A tyrosine stands out on the largely hydrophobic strands that make up this site, offering both an aromatic ring and a hydroxyl for hydrogen bonding. It belongs to an outer membrane protein from an unclassified Cognatiyoonia, and the sequence here may be just one domain.

Target: MKTTALAALISWPSFATAEWTGLYVGGEVGGIDSAPIAGAFAGFQYQIGRVVPGIEIGYDTLLGDTSNGAEAGLDFTGISFRLGWDFDDIMPYVGYGGSYSVTEEDDDLDLQALFKLGLDYRYSDNVTIGLQYKSQITIFDTSSDDALAQGISLRASYAF

Starting minibinder, 64 residues: HHHHHEREEERRRKIILFIAFLLSFFNTTVYITLYLVLGPENEEIIEEIMEELREISIEILANL

Backbone model:
Amino acid sequence: MKTTALAALISWPSFATAEWTGLYVGGEVGGIDSAPIAGAFAGFQYQIGRVVPGIEIGYDTLLGDTSNGAEAGLDFTGISFRLGWDFDDIMPYVGYGGSYSVTEEDDDLDLQALFKLGLDYRYSDNVTIGLQYKSQITIFDTSSDDALAQGISLRASYAF
Amino acid sequence: HHHHHEREEERRRKIILFIAFLLSFFNTTVYITLYLVLGPENEEIIEEIMEELREISIEILANL
């Protein structure tokens, strides 16, 4: 039974509608807690009917200091899962996942939980323009910093 | 030098917990997708798939 259920899951996508399906790469600019950020991302999403689950990896860097004390040059590497809904040229999505950053001297690993809310617009057959809100919460920090950071970014991506 | 060993163990524990966190998110994504696509009338099939995913997740964590 276990193998059969997993095989059914793997076999499902072979006849799904493919408007949003595929690999994508892109870049983003925006802000988090008043600091500008820039970054890059890559992901894969698969459309099943109107539902578009996906997975994305991303890398963002702070271009300025945040209001809660993080310094410019701090990098965040993350992985998130997305659930989008196809409204033809527009796809709202929610996302959730985690990221890490390494604070000074490689001695401390900071981990964050991510929540994303966004909207993708299919500008052309291969180009998507998006707007994303991201909230991140430091998971294991106990006392010295604000645990919550949030911001908005403008995204552009190429779909293969 | 003994301080480095303790720091490395703490980092390893954090990474394992982070992986567990991501596996939970992956399973949740699969569950929500299956529920939206198949609907509640197919809950028995959905639960079979989720049981396999949970077992795989536990095995992954046990081998870290």
């Amino acid at each position: 039974m276990k193998t059969t259920a997993l095989a059914a899951l793997i076999s499902w996508p072979s006849f799904a509608t493919a408007e949003w399906t595929g690999l994508y790469v892109g870049g983003e600019v925006g802000g988090i807690d008043s600091a500008p950020i820039a970054g890059a991302f890559a992901g894969f999403q698969y459309q099943i009917g109107r539902v578009v689950p996906g997975i994305e990896i991303g890398y963002d860097t702070l271009l300025g200091d945040t209001s809660n004390g993080a310094e410019a040059g701090l990098d965040f590497t993350g992985i998130s899962f997305r659930l989008g809904w196809d409204f033809d040229d527009i796809m709202p999505y929610v996302g959730y996942g985690g990221s890490y950053s390494v604070t000074e001297e490689d001695d401390d690993l900071d981990l964050q939980a991510l929540f994303k809310l966004g909207l993708d617009y299919r500008y052309s057959d291969n180009v998507t323009i998006g707007l994303q809100y991201k909230s991140q919460i430091t998971i294991f920090d106990t006392s010295s910093d604000d645990a919550l950071a949030q911001g908005i970014s403008l995204r552009a991506s190429y779909a293969f | 030098h003994h301080h480095h060993h303790e720091r490395e163990e703490e980092r390893r524990r954090k990474i394992i917990l982070f992986i567990a966190f991501l596996l939970s998110f992956f399973n949740t994504t699969v569950y929500i997708t299956l529920y939206l696509v198949l609907g509640p009338e197919n809950e028995e099939i959905i639960e079979e798939i989720m049981e396999e995913l949970r077992e795989i997740s536990i095995e992954i964590l046990a081998n870290l």

That tyrosine is the target's Tyr96. The binder's first helix runs past it, from the target's Asp107 and Leu109 at one end to Pro53 and Val51 at the other, while the second helix touches the target's N-terminus. Every structure and every effect on binding described here is computed, not measured. Each variant is compared with the baseline, the best design up to that point.

## I32E

As long as I32E is included, the binder is predicted to fall far short of the baseline. The binder's Ile32 rests against the target's Leu83, and with glutamate there the complex can no longer be modelled reliably. The likely cause is a carboxylate pressed against a greasy surface, with nothing to make up for the water it loses.

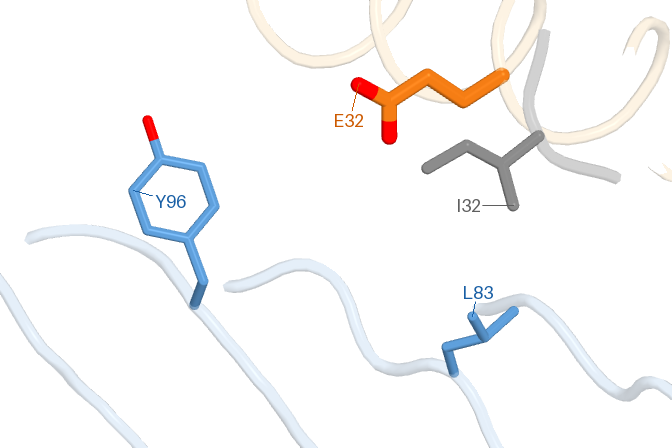
I32E beside the target's Leu83 and Tyr96, with the old side chain in gray, the new one in orange and target residues in blue. Here and below, any dashes link polar atoms that lie close in one sampled model; the text goes by what most predictions agree on, which may be fewer bonds.

## E52I

E52I leaves predicted binding about where it was. Glu52, on the binder's second helix, lies against the target's Lys2 and Ala5, whereas isoleucine finds no lasting partner. The binder's Val37 also slips off the target's Val51. These contacts seem to contribute little.

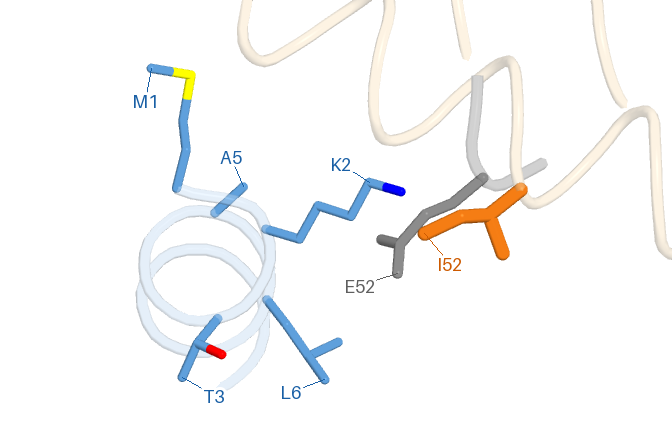
E52I near the target's Lys2 and Ala5.

## E55A

With E55A, the binder appears to hold the target just as tightly in the model. Alanine gives up the salt bridge from the binder's Glu55 to the target's Lys2, while the binder's Arg11 gains a hydrogen bond to the backbone of the target's Asp107. Exposed ion pairs are often worth little, since water solvates both charges well.

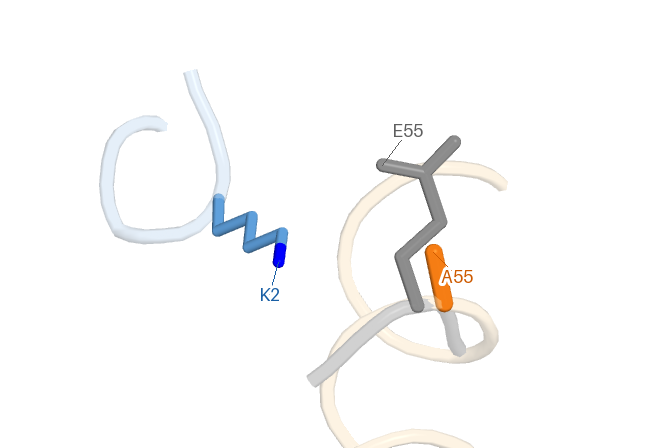
E55A and the target's Lys2.

## E52L

Carrying E52L, the binder is expected to track the baseline closely. Like isoleucine, leucine drops the glutamate's contacts with the target's Lys2 and Ala5 and makes no stable ones of its own. The target's N-terminus seems to offer no hydrophobic foothold here.

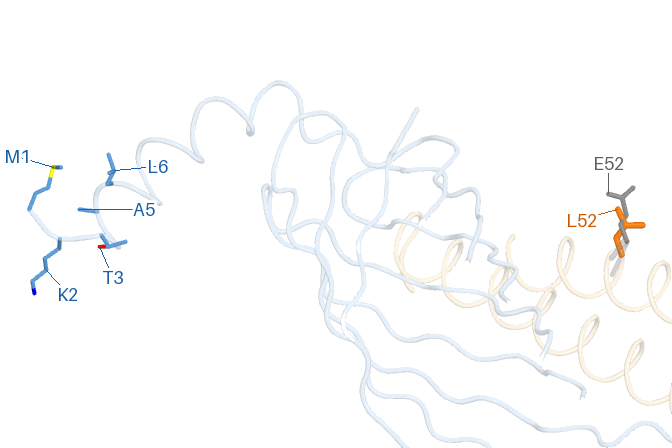
E52L with the target's N-terminal residues, including Lys2 and Ala5.

## T29L

T29L makes for a much weaker binder in the prediction. The binder's Thr29 sits against the target's Phe81 and Leu83 and hydrogen-bonds to Tyr96 through both side chain and backbone. The leucine variant has no dependable pose. Leucine's side chain cannot hydrogen-bond, and its forked shape may fit poorly, though neither explanation can be checked without a trustworthy structure.

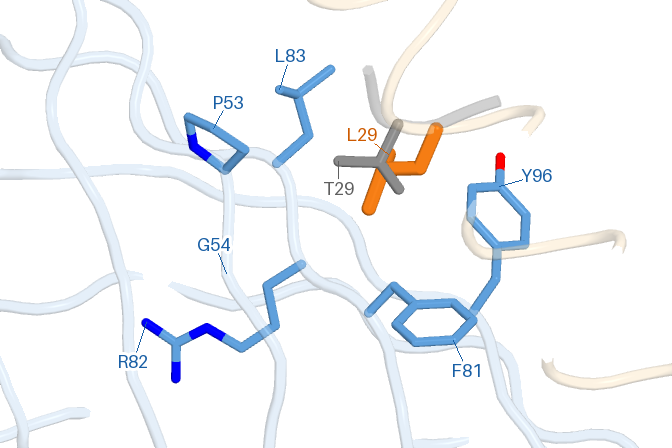
T29L among the target's Pro53, Phe81, Leu83 and Tyr96.

## K14T

With K14T, the binder is modelled as gripping less tightly. Its Lys14 donates a hydrogen bond to the backbone of the target's Leu109, and with threonine the docking becomes uncertain. Threonine is probably too short to reach that backbone, and it is also a poorer helix former.

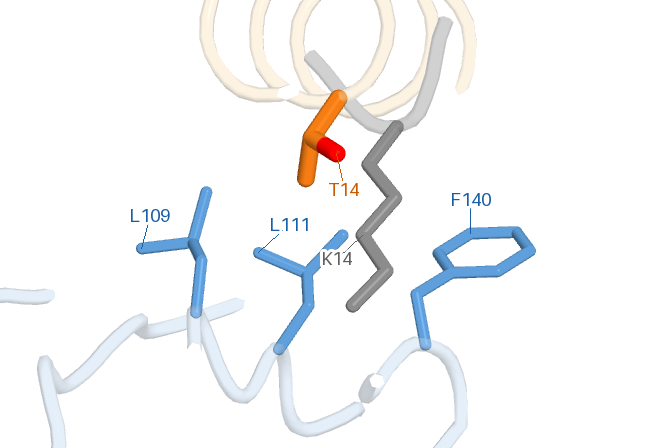
K14T near the target's Leu109, Leu111 and Phe140.

## F26Y

As long as F26Y is present, the binder is predicted to underperform the baseline. Its Phe26 leans on the target's Phe81, and the tyrosine version cannot be placed with confidence. The only addition is a hydroxyl, which may be unwelcome in such apolar surroundings.

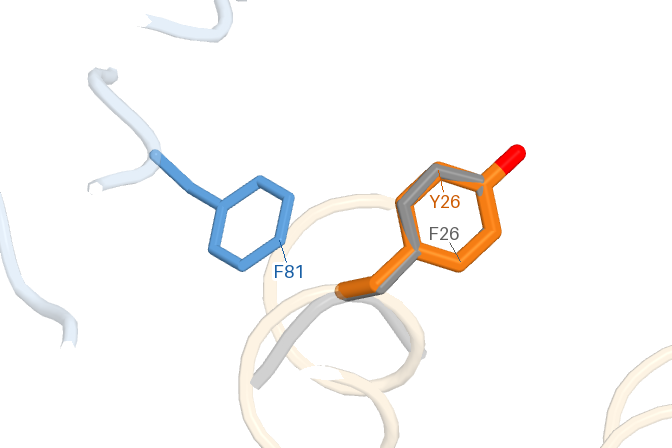
F26Y and the target's Phe81, with the variant laid onto the earlier design's pose.

## V37L

V37L leaves the binder far weaker by prediction. Its Val37 nestles against the target's Trp12, Ile48 and Val51, but with leucine no convincing arrangement emerges. Both side chains are hydrophobic, so shape is the likelier problem: leucine reaches farther and may prop this end of the helix off the surface.

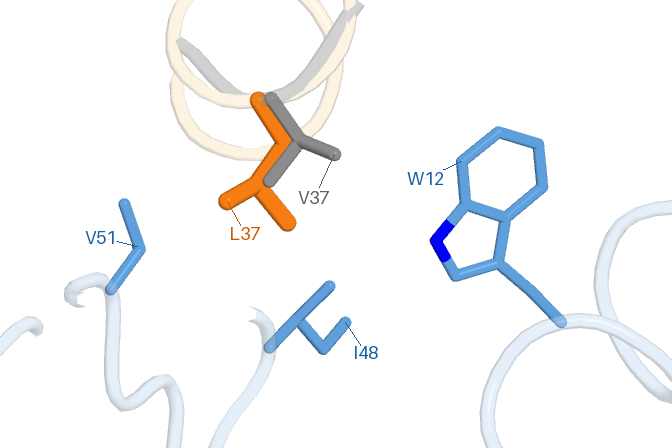
V37L, laid onto the earlier design's pose, with the target's Trp12, Ile48 and Val51.

## E48R

With E48R, the computed grip is essentially unchanged. Neither glutamate nor arginine at this position on the binder's second helix engages the target consistently, which probably explains why reversing the charge matters so little. Elsewhere, the binder's Arg11 settles against the target's Leu109, and its Leu22 leaves the target's Ile79.

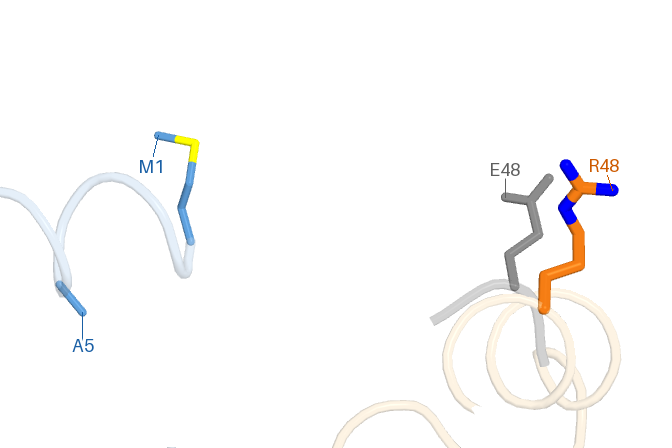
E48R with the target's Met1 and Ala5.

## E48I

With E48I included, the binder is expected to keep pace with the baseline. Isoleucine also stays clear of the target. The binder's Arg7 loses its packing and salt bridge with the target's Asp107, and its Arg11 moves a backbone-directed hydrogen bond from the target's Asp106 to Asp107. This charged end of the interface seems free to rearrange at little cost.

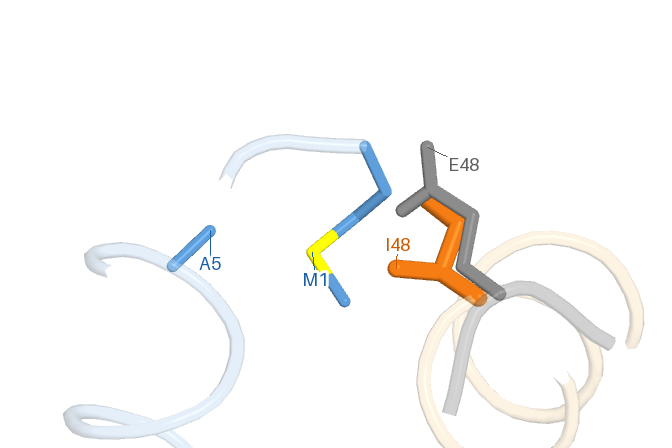
E48I with the target's Met1 and Ala5.

## F25A

F25A yields a much stronger binder in the prediction, and becomes the new baseline. The binder's Phe25 lies on the target's Phe81, Tyr96 and Gly97, and alanine still touches Phe81 and Tyr96. The binder's Phe21 now reaches Gly97, and its Phe18 picks up the target's Ile139. Meanwhile its Arg7 lets go of the target's Asp107, and its Arg11 of Asp106.

The large ring has probably been acting as a spacer. A methyl group would let the helix seat more snugly, so that the neighbouring aromatics reach more of the strands.

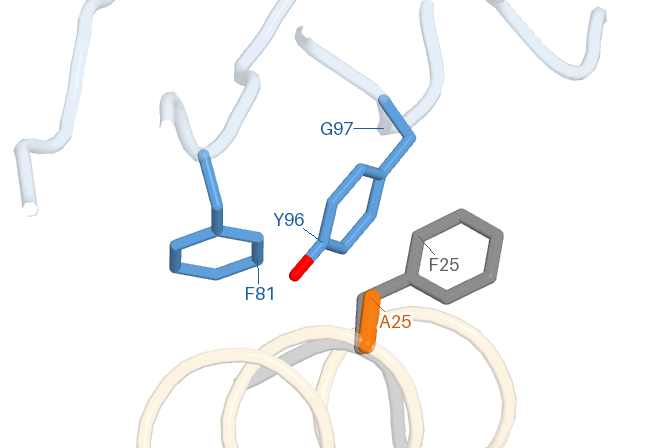
F25A against the target's Phe81, Tyr96 and Gly97.

## E6R

With E6R, the binder is predicted to bind about as tightly as the F25A baseline. The position lies near the start of the binder's first helix, where neither side chain keeps hold of the target, so its charge seems immaterial.

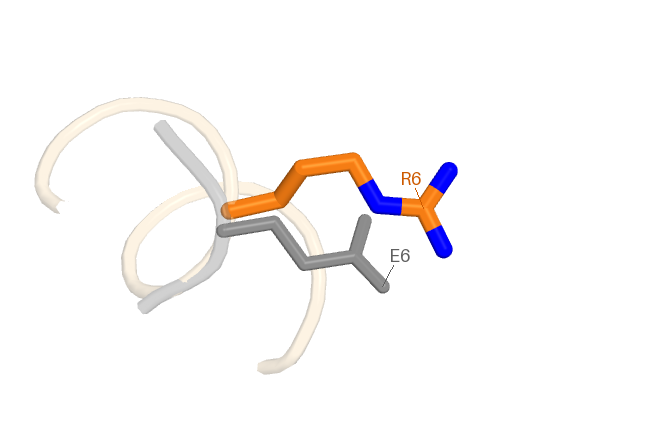
E6R, with the old binder laid onto the new pose and no target residue close enough to draw.

## F26M

A binder carrying F26M is expected to stay level with the baseline. Methionine takes over the phenylalanine's contact with the target's Phe81. Alongside the tyrosine result, obtained before F25A, this suggests that the position needs an apolar side chain but not necessarily a ring.

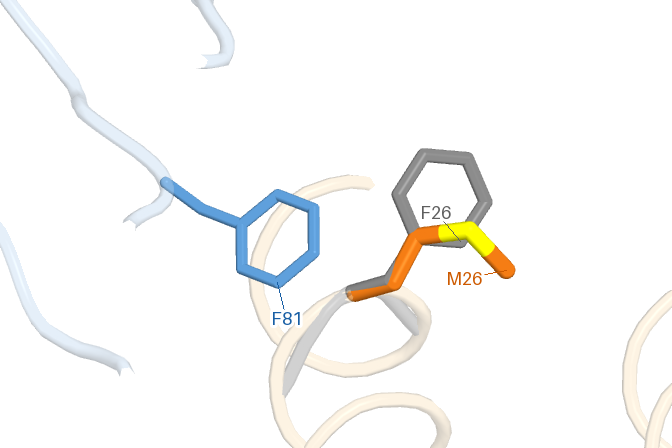
F26M and the target's Phe81, with the old binder laid onto the new pose.

## A25T

A25T leaves the binder weaker in the model. Threonine keeps alanine's contacts with the target's Phe81 and Tyr96, and its backbone adds a hydrogen bond to Tyr96. The binder's Thr28 also meets Tyr96, while its Lys14 loses the target's Phe140. The contacts alone don't explain the drop, but since phenylalanine also trails alanine, the space probably suits only a very small side chain.

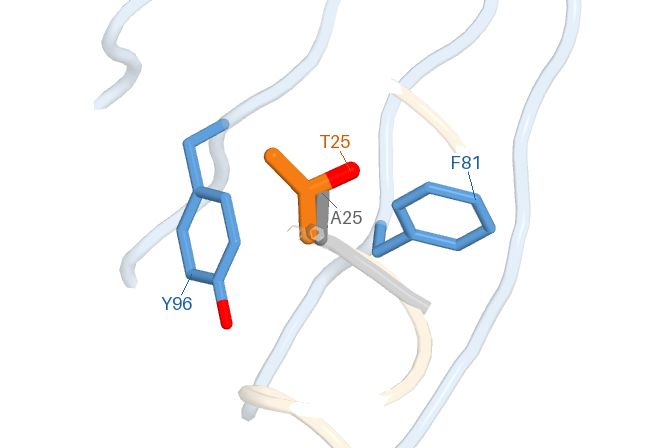
A25T beside the target's Phe81 and Tyr96.

## T33I

With T33I, the binder is predicted to hold on far less tightly. Isoleucine touches the target's Pro53 just as threonine does, but the binder's Thr29 loses the target's Leu83 and its Leu22 loses Gly97. The binder's Arg11 regains its hydrogen bond to the backbone of the target's Asp106. The extra bulk plausibly levers the helix away from the hydrophobic centre of the site.

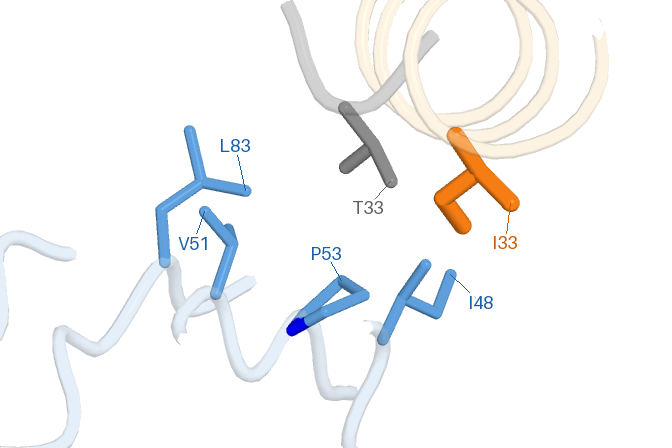
T33I with the target's Ile48, Val51, Pro53 and Leu83.

## T29W

As long as T29W is included, the binder is predicted to outbind the baseline, so this swap is carried forward with F25A. Tryptophan keeps threonine's contacts with the target's Phe81 and Leu83 and spreads onto Pro53, Gly54, Ile55 and the Tyr96 side. The backbone hydrogen bond to Tyr96 survives, while the side chain now hydrogen-bonds to the backbone of the target's Arg82 instead. The binder's Ala25 gains a backbone hydrogen bond to Tyr96 and its Thr28 comes against that residue, although its Leu22 leaves the target's Gly97.

Glycine has no side chain, so the surface at Gly54 probably has room for a flat ring. The indole can cover it and still donate a hydrogen bond, which leucine cannot do. Leucine was tested with Phe25 still in place, however, so the comparison is imperfect.

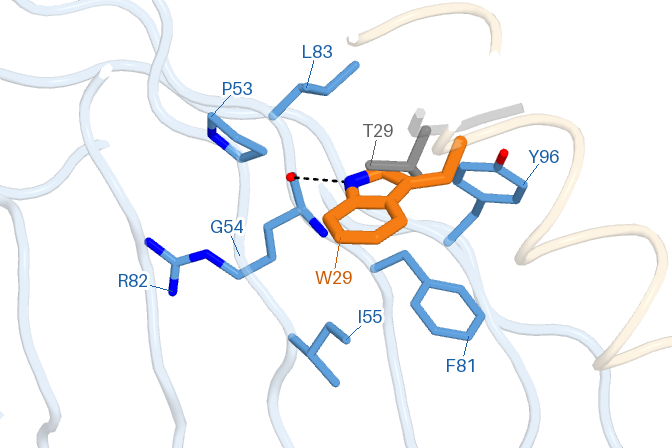
T29W among the target's Pro53, Gly54, Ile55, Phe81, Arg82, Leu83 and Tyr96.

## L17M

L17M leaves an equally good binder by prediction, now against the F25A+T29W baseline. Methionine rests on the target's Phe140 as leucine does, and the binder's Arg11 adds a hydrogen bond to the backbone of the target's Asp107. This loop contact seems undemanding about side-chain shape.

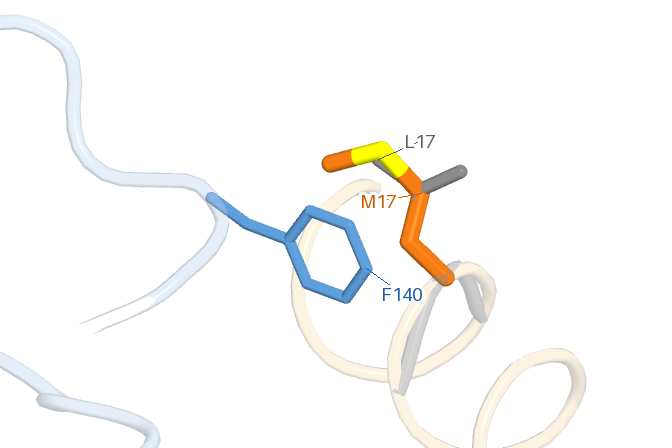
L17M and the target's Phe140, with the old binder laid onto the new pose.

## L17F

With L17F, modelled binding is again about as tight as the baseline's. The new ring touches the target's Ile139 as well as Phe140, but the binder's Phe18 loses both, and its Trp29 no longer packs against the target's Tyr96. The ring appears to take over its neighbour's contacts, with no net benefit.

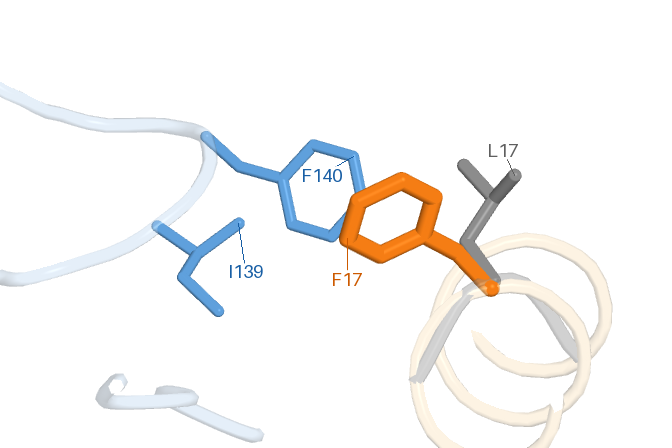
L17F against the target's Ile139 and Phe140.

## What the target wants

The best design overall is F25A+T29W, with a confidently modelled interface and predicted binding far stronger than at the start.

Final sequence: HHHHHEREEERRRKIILFIAFLLSAFNTWVYITLYLVLGPENEEIIEEIMEELREISIEILANL

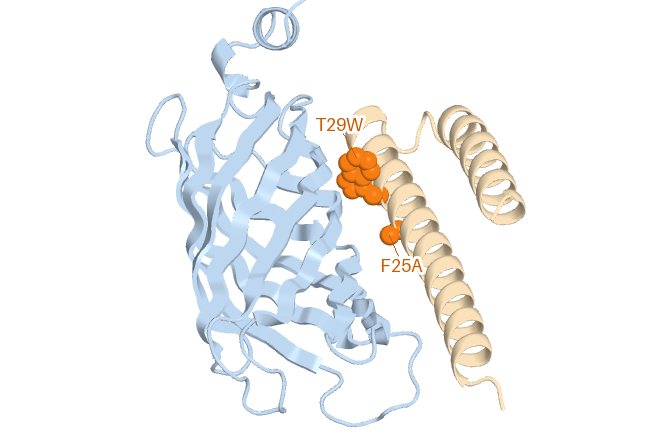
The final complex, with the target in pale blue, the binder in pale orange and the side chains that differ from the start as orange spheres.

The predictions favor a single helix seated closely on the target's hydrophobic strands. At its centre, they prefer a tiny alanine at binder position 25, against the target's Phe81 and Tyr96. One turn later they prefer tryptophan at 29, covering the target's Pro53 to Ile55 and hydrogen-bonding to the Arg82 backbone. The binder's Phe18 and Phe21 extend the interface across the target's Gly97 to Ser99 and onto Phe140, though neither was swapped.

Around this core, the predictions favor apolar side chains at binder positions 17, 26 and 32, with some freedom of shape at 17 and 26. They also favor the compact Thr33 and Val37, and the long Lys14 for reaching the backbone of the target's Leu109. Binder positions 6, 48, 52 and 55 look indifferent to the swaps tried. The changes they advise against are a charge facing the target's Leu83, tyrosine at 26, leucine at 29, a short side chain at 14, and extra bulk at 25, 33 or 37.